Minibinder design against an actinomycete sigma-70 factor

The target is an RNA polymerase sigma-70 factor of the Sigma-E family, from Actinomycetes.

Target sequence: MRSRDAYAGLADLVAARGPALLATATLLSGGRTAGEDLLQAALERMMRAWRRIDGDTEGYLRRTMYHLAVDSWRLRLRRREVVATVEPPAHSDGTDRLALRHALVQALAQLPPRQRAVLVLRYWEQLSEAEAAAALGCSVGTVKSSASRGLARLREITAAWALDESPLRIGAPS

Starting binder sequence: PSPNLELYRFLQRRFGRLVREAIRRIEEAADSGDSDSSEESEEEIEEILFDIPYLAFMLQLLKAIMEEEE

Structure prediction before any mutation:
């Protein structure tokens, strides 16, 4: 065990991996502000459990985020931003202005939390069905059915994007 | 062709261009050695690197969507 305290270890993790962790949290939660809240809540849980964490601290933090994202009855505000993600268009490195990133976050926000989490774990985090099931505390069958239903809904959304009225055509780079 | 297949092909080409551009800029930054030039190149590289994961994610989703239809 290193001689550093828990805050130093977590600060190093956030400094090194913060943008990637926030991106995952944003996709899981349906918006930038909700993603910041999700990441903060997971960090607070991790601080309380710090002495029990052995080795893979980033993995523990990510799994905590996955569970919190699906556990909607445990969220203090639930972050129901299905109609209005009140994220200011506040500057970030221009990536917040990309139609694709915004469109992906908004499309995933239309899904129930488990379907959203399963698609993020399978296709963003590139976990196997078994790994996603373990991470979410559900069966592989539940992962498969949630993915299938989530993809069916996304199919309709992305087909609309391919038409001239899609969000990807507004402000999207060519 | 289906709308999702056309979108997939469009994004696949964009993904390829961004990856090649990122590699090119990384190689140029490594060759320059100029600290001011390196800082500007790192910012440009970071901008490209932010886009690449979202394109890859979208391509994975579209591929999965089309496979579910078969």
């Amino acid at each position: 065990m290193r001689s550093r305290d828990a805050y130093a270890g977590l600060a190093d993790l956030v400094a090194a991996r913060g943008p990637a962790l926030l991106a995952t949290a944003t996709l899981l939660s349906g918006g930038r502000t909700a993603g910041e809240d999700l990441l903060q809540a997971a960090l607070e849980r991790m601080m309380r459990a710090w002495r029990r964490i052995d080795g893979d601290t980033e993995g523990y933090l990510r799994r905590t985020m996955y569970h919190l994202a699906v556990d909607s009855w445990r969220l203090r505000l639930r972050r129901r931003e299905v109609v209005a993600t009140v994220e200011p268009p506040a500057h970030s490195d221009g990536t917040d202005r990309l139609a694709l990133r915004h469109a992906l976050v908004q499309a995933l926000a239309q899904l129930p939390p488990r379907q959203r989490a399963v698609l993020v774990l399978r296709y963003w985090e590139q976990l196997s069905e078994a790994e996603a099931a373990a991470a979410l505390g559900c069966s592989v069958g539940t992962v498969k059915s949630s993915a299938s239903r989530g993809l069916a809904r996304l199919r309709e959304i992305t087909a609309a994007w391919a038409l001239d009225e899609s969000p990807l055509r507004i402000g999207a780079p060519s | 062709p289906s709308p999702n297949l056309e979108l997939y092909r469009f994004l696949q080409r964009r993904f390829g261009r961004l990856v090649r551009e990122a590699i090119r800029r990384i190689e140029e930054a490594a060759d320059s050695g100029d600290s001011d030039s390196s800082e500007e190149s790192e910012e440009e590289i970071e901008e490209i690197l932010f886009d690449i994961p979202y394109l890859a994610f979208m391509l994975q989703l579209l591929k999965a969507i089309m496979e579910e239809e078969e």

All structures and outcomes here are predictions, with no binding measurements behind them.

The first design, F57Y/E68F, loses on predicted affinity to the parent sequence, meaning the best binder so far. On the binder's second helix, Y57 keeps the contacts of F57 with target L27, L104, L108, Y123 and W124, and adds a hydrogen bond to the target's L119 backbone. F68 rests against target S148, which E68 only grazes. Burying a hydroxyl among greasy side chains may cost more than the bond repays, though either replacement could be responsible.

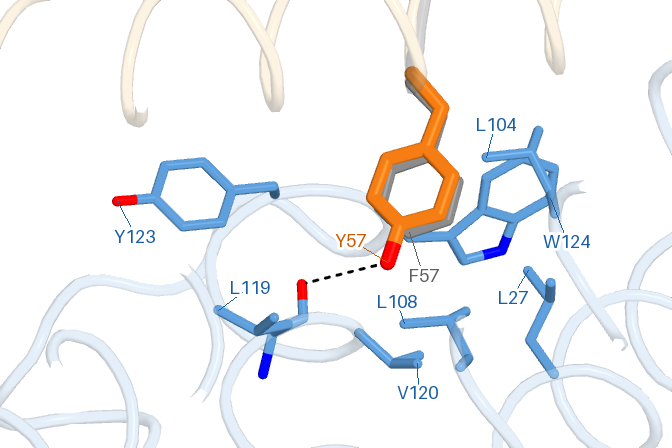
F57Y among target L27, L104, L108, Y123 and W124, with the old side chain gray, the new one orange and target residues blue. Here and below, any dashes link polar atoms that lie close in one sampled model; the text counts only contacts that most of the models share.

Predicted binding improves after P53H/M58A. H53 lies against target W124, as the proline does, and also hydrogen bonds to its backbone. A58 keeps only target L104, giving up the methionine's contacts with L100, T158 and W161. The new bond or relief of crowding could explain the gain, and both replacements carry forward.

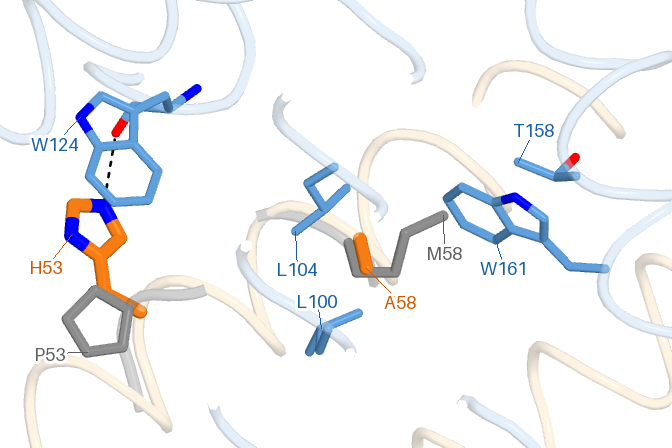
P53H and M58A with target L100, L104, W124, T158 and W161.

The N4M/A64L design is predicted to bind about as tightly as the parent sequence, which stays. On the first helix, N4 hydrogen bonds to target T158 and the backbone of R155 and A159, whereas M4 merely leans on T158. L64 meets the same target residues as the alanine, Y123 and L151. A new bond from binder Q60 to target Q126 may help offset the losses.

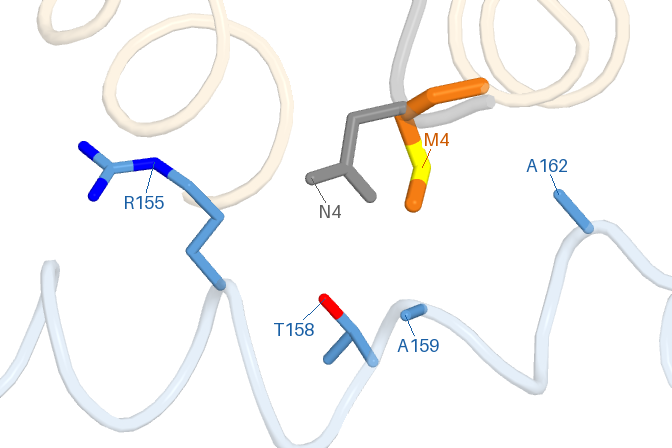
N4M near target R155, T158, A159 and A162.

Q60M/A64F weakens predicted binding. M60 stays against target Y123, and F64 against Y123 and L151. With the partners unchanged, the contacts do not explain the loss, although a rigid ring may be too bulky at position 64.

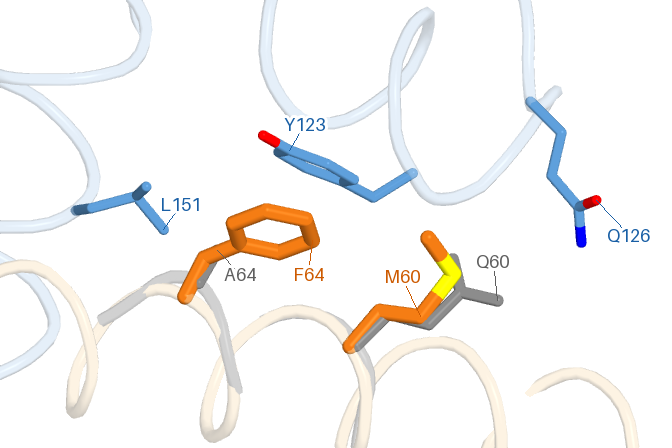
Q60M and A64F with target Y123, Q126 and L151.

The affinity computed for I65Q/E69D trails that of the parent sequence. I65 covers target L151, L154 and R155, while Q65 loses L154 and makes a backbone hydrogen bond with R155. D69 forms a salt bridge with that arginine, where E69 lies against it. Binder P3 and N4 also lose contacts. A polar amide is plausibly a poor cover for leucines, but its effect is not isolated.

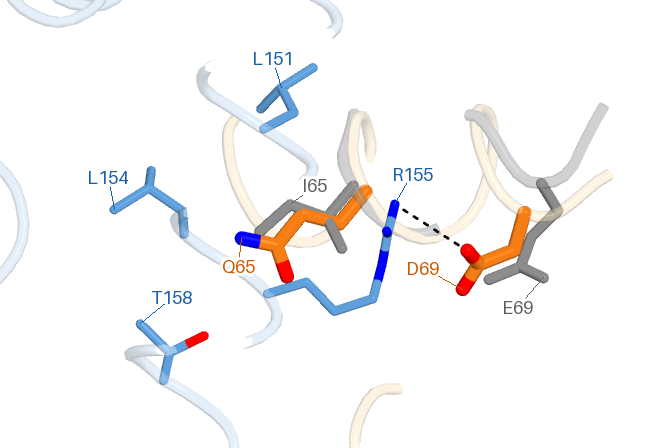
I65Q and E69D with target L151, L154, R155 and T158.

E6K/L61G loses heavily on predicted affinity, and the binder can no longer be placed reliably on the target. In the parent sequence, E6 has no lasting contact, while L61 sits against target L119, Y123 and L154. Glycine removes that hydrophobic side chain and tends to destabilize helices, making it the likelier cause, though it is not tested alone.

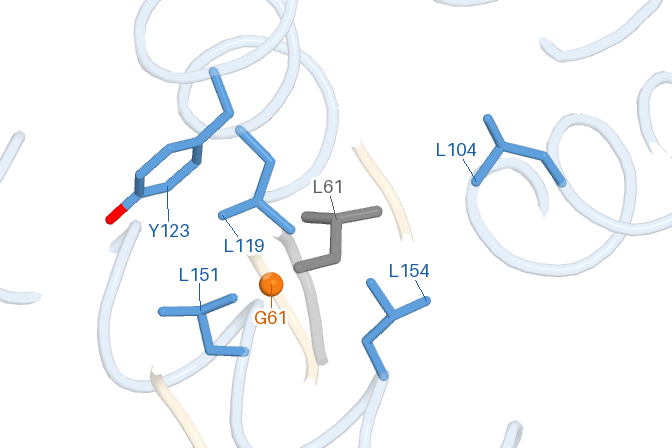
L61G with target L104, L119, Y123, L151 and L154.

Modelled binding remains comparable after R14Y/F50Y, and neither replacement is kept. Binder position 14 only brushes target D96 with either side chain. F50 lies across target P19 and A20; Y50 keeps P19 and hydrogen bonds to the A20 backbone, with no evident net benefit.

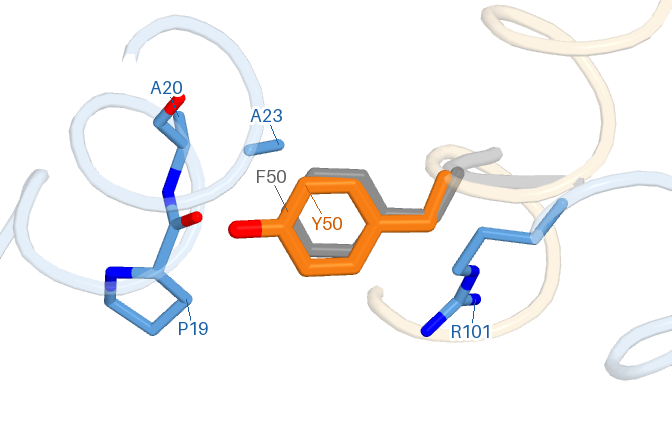
F50Y near target P19, A20, A23 and R101.

The R13K/L61F design is predicted to bind less tightly than the parent sequence. Position 13 stays clear of the target in both. F61 retains target Y123 and L154 and trades L119 for L104 and T158, while binder E68 loses its hold on target S148. The ring may shift the helix, which would suggest that this site needs a leucine's shape as well as its hydrophobicity.

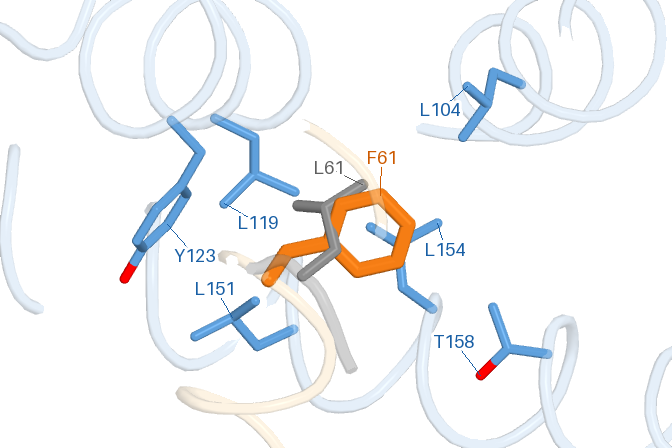
L61F with target L104, L119, Y123, L154 and T158.

F10K/H53Q preserves predicted binding and is not adopted. F10 rests on A172 and P173 in the target's tail, whereas K10 forms a salt bridge with target E165. Q53 still touches target W124 but lacks the histidine's bond to its backbone. That bond is therefore either dispensable or compensated here.

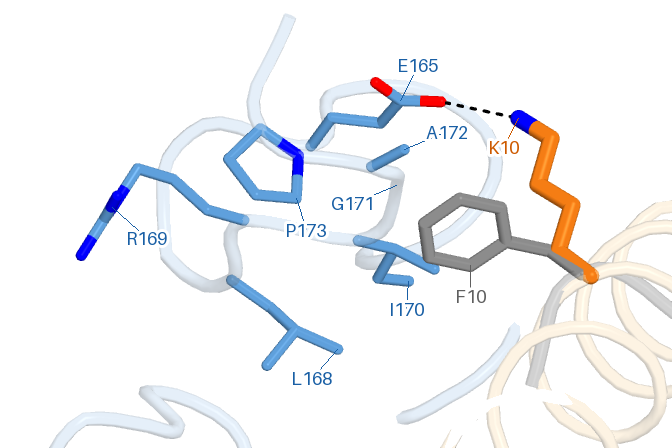
F10K near target E165, R169, A172 and P173.

The affinity computed for F50Y/L62N falls far below that of the parent sequence. Y50 now only skims target P19, A20 and R101. N62 largely loses the leucine's contact with target T158, and binder N4 loses its bonds to the target's R155 and A159 backbone. Since F50Y is tolerated alongside R14Y, suspicion falls on the polar residue at 62, which may unsettle the neighboring N4 contacts.

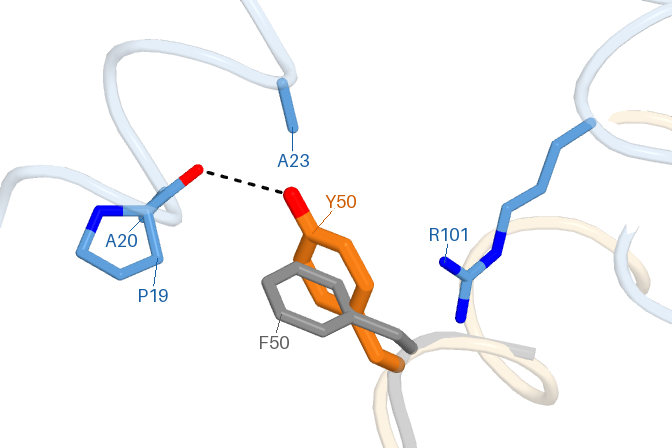
F50Y with target P19, A20, A23 and R101.

I23K/F50I wins on predicted affinity. Position 23, on the first helix, has no lasting target contact before or after. I50 keeps target P19 and lets go of A20, while binder E46 gains P19 and binder Y54 gains target A23. The smaller side chain may let the helix settle closer, although an indirect contribution from K23 cannot be excluded. Both replacements join the parent sequence.

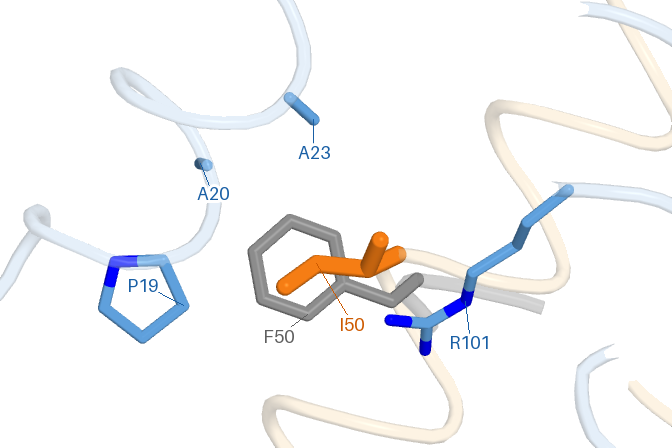
F50I near target P19, A20, A23 and R101.

Predicted binding deteriorates sharply after E47W/F57I, leaving no dependable model of the complex. In the parent sequence, E47 makes a salt bridge and a backbone hydrogen bond with target R101, and F57 nestles among target L27, L104, L108, V120, Y123 and W124. Tryptophan cannot supply the charge, and isoleucine probably underfills the pocket. Either loss could be decisive.

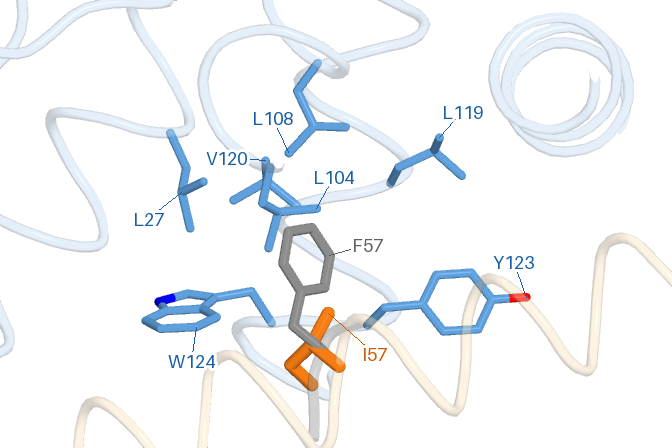
F57I among target L27, L104, L108, V120, Y123 and W124.

The S2T/E43A design is expected to bind about as tightly as the parent sequence, which is retained. Neither position, in the opening loop and the second helix respectively, holds a target contact before or after. Binder F57 slips away from target V120 without apparent cost.

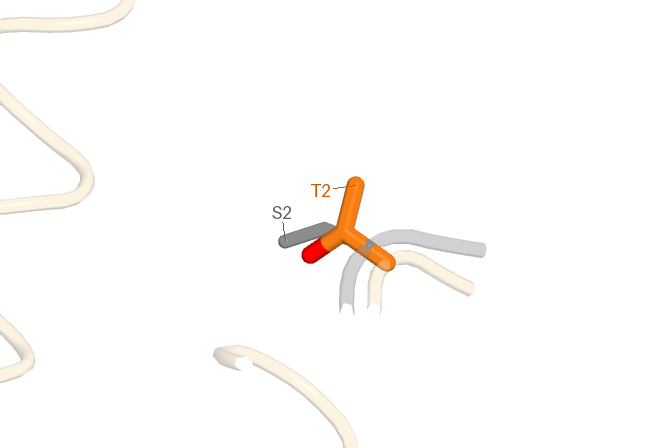
S2T, with no target residue close enough to be drawn.

L7A/Y54H preserves predicted binding and is set aside. L7 lies against target T158 and W161, which A7 scarcely reaches. H54 keeps target R101, L104 and W124 but loses the tyrosine's contacts with A23 and L27. Binder F10 and L11 pick up target R169 and W161 respectively, so neighbors may make up for the smaller side chains.

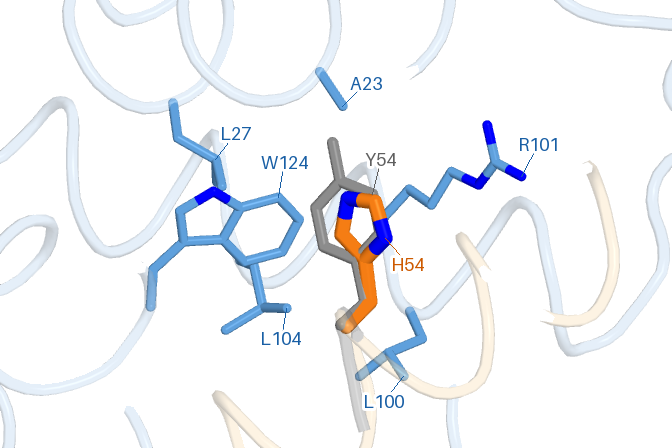
Y54H with target A23, L27, R101, L104 and W124.

The affinity computed for Q60H/L62Y trails that of the parent sequence. H60 keeps target Y123 and adds a hydrogen bond to Q126. Y62 leaves target T158 and just reaches A162. Binder N4 loses its bonds to target T158 and A159, while P3 and L7 find new partners. As with L62N, replacing the leucine coincides with disruption at N4, hinting that L62 helps position the first helix.

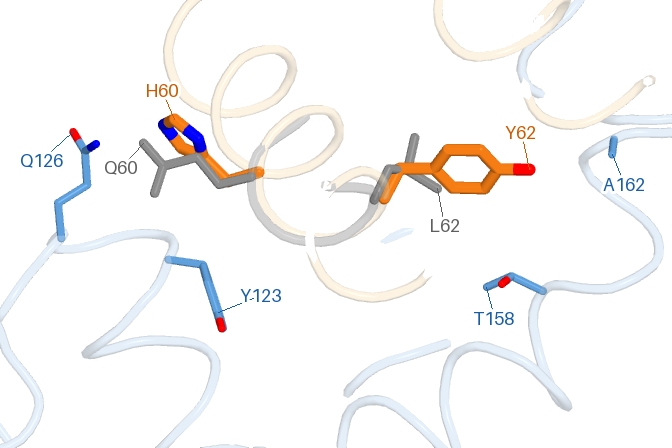
Q60H and L62Y with target Y123, Q126, T158 and A162.

F10L/L55F ties on predicted affinity, leaving the parent sequence in place. L10 gives up target A172 and makes only glancing contact with L168, R169 and I170. F55 keeps the leucine's contact with target L100 and extends to R97, and binder A58 also reaches L100. Both positions appear tolerant, unless a gain and a loss cancel.

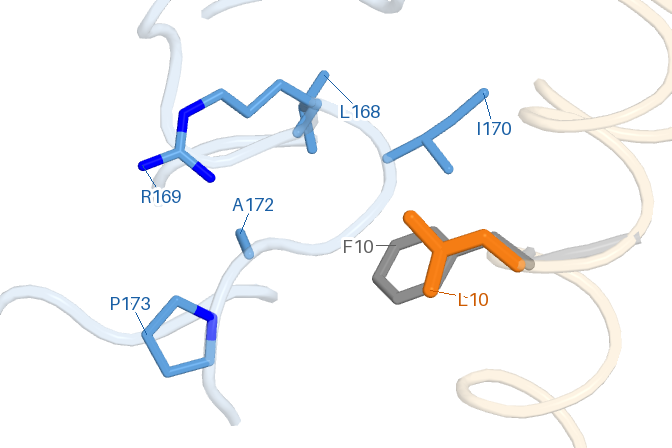
F10L near target L168, R169, I170, A172 and P173.

Modelled binding remains comparable after I50L/E68N, and neither replacement is kept. L50 turns from target P19 to R101, and binder E46 loses P19 too. N68 hydrogen bonds to target S148, as E68 does, and adds a bond to its backbone and a contact with L151. A neutral polar residue seems able to serve at 68.

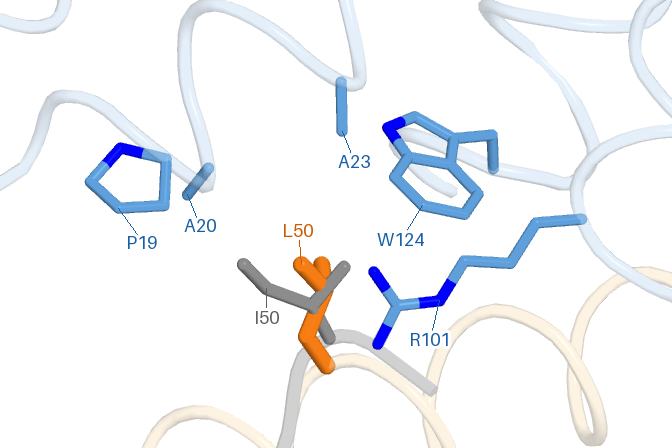
I50L near target P19, A20, A23, R101 and W124.

The best design overall carries I23K/F50I/P53H/M58A. It is predicted to bind far better than the starting binder, with a confidently modelled interface.

Final binder sequence: PSPNLELYRFLQRRFGRLVREAKRRIEEAADSGDSDSSEESEEEIEEILIDIHYLAFALQLLKAIMEEEE

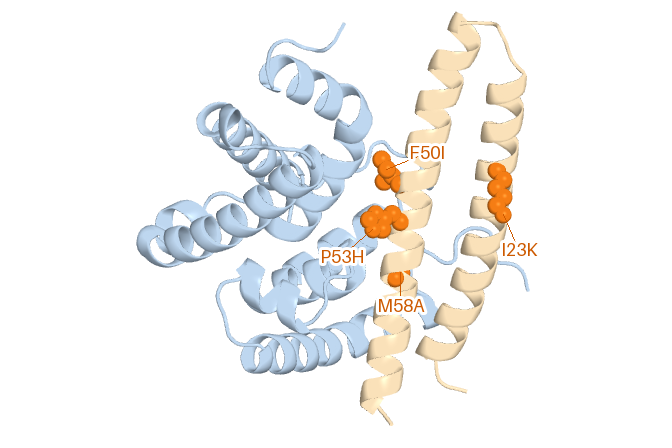
The final complex, with the target pale blue, the binder pale orange and side chains that differ from the start as orange spheres.

The predictions favor a binder helix that lays well-fitted hydrophobic side chains along the target's leucine-rich, aromatic surface. F57 occupies the pocket around target L104, L108, Y123 and W124, L61 meets Y123 and L154, L62 meets T158, and I65 covers L151 and L154. Every design that alters one of these four binder positions fares worse, although each carries a second replacement. Glycine, polar groups and changes in bulk are best avoided there.

Around this core, the predictions favor alanine at 58, histidine or glutamine at 53 beside target W124, and isoleucine or leucine at 50. Position 64 accepts alanine or leucine, while the design with phenylalanine there does worse, as do both that replace Q60. In the final model, acidic E47 and D51 pair with target R101, E69 pairs with R155, E68 hydrogen bonds to S148, and N4 ties the first helix to R155, T158 and A159. Binder positions 7, 10, 54 and 55 appear more forgiving. An added hydrogen bond does not reliably improve predicted binding, and the models favor keeping the hydrophobic fit intact.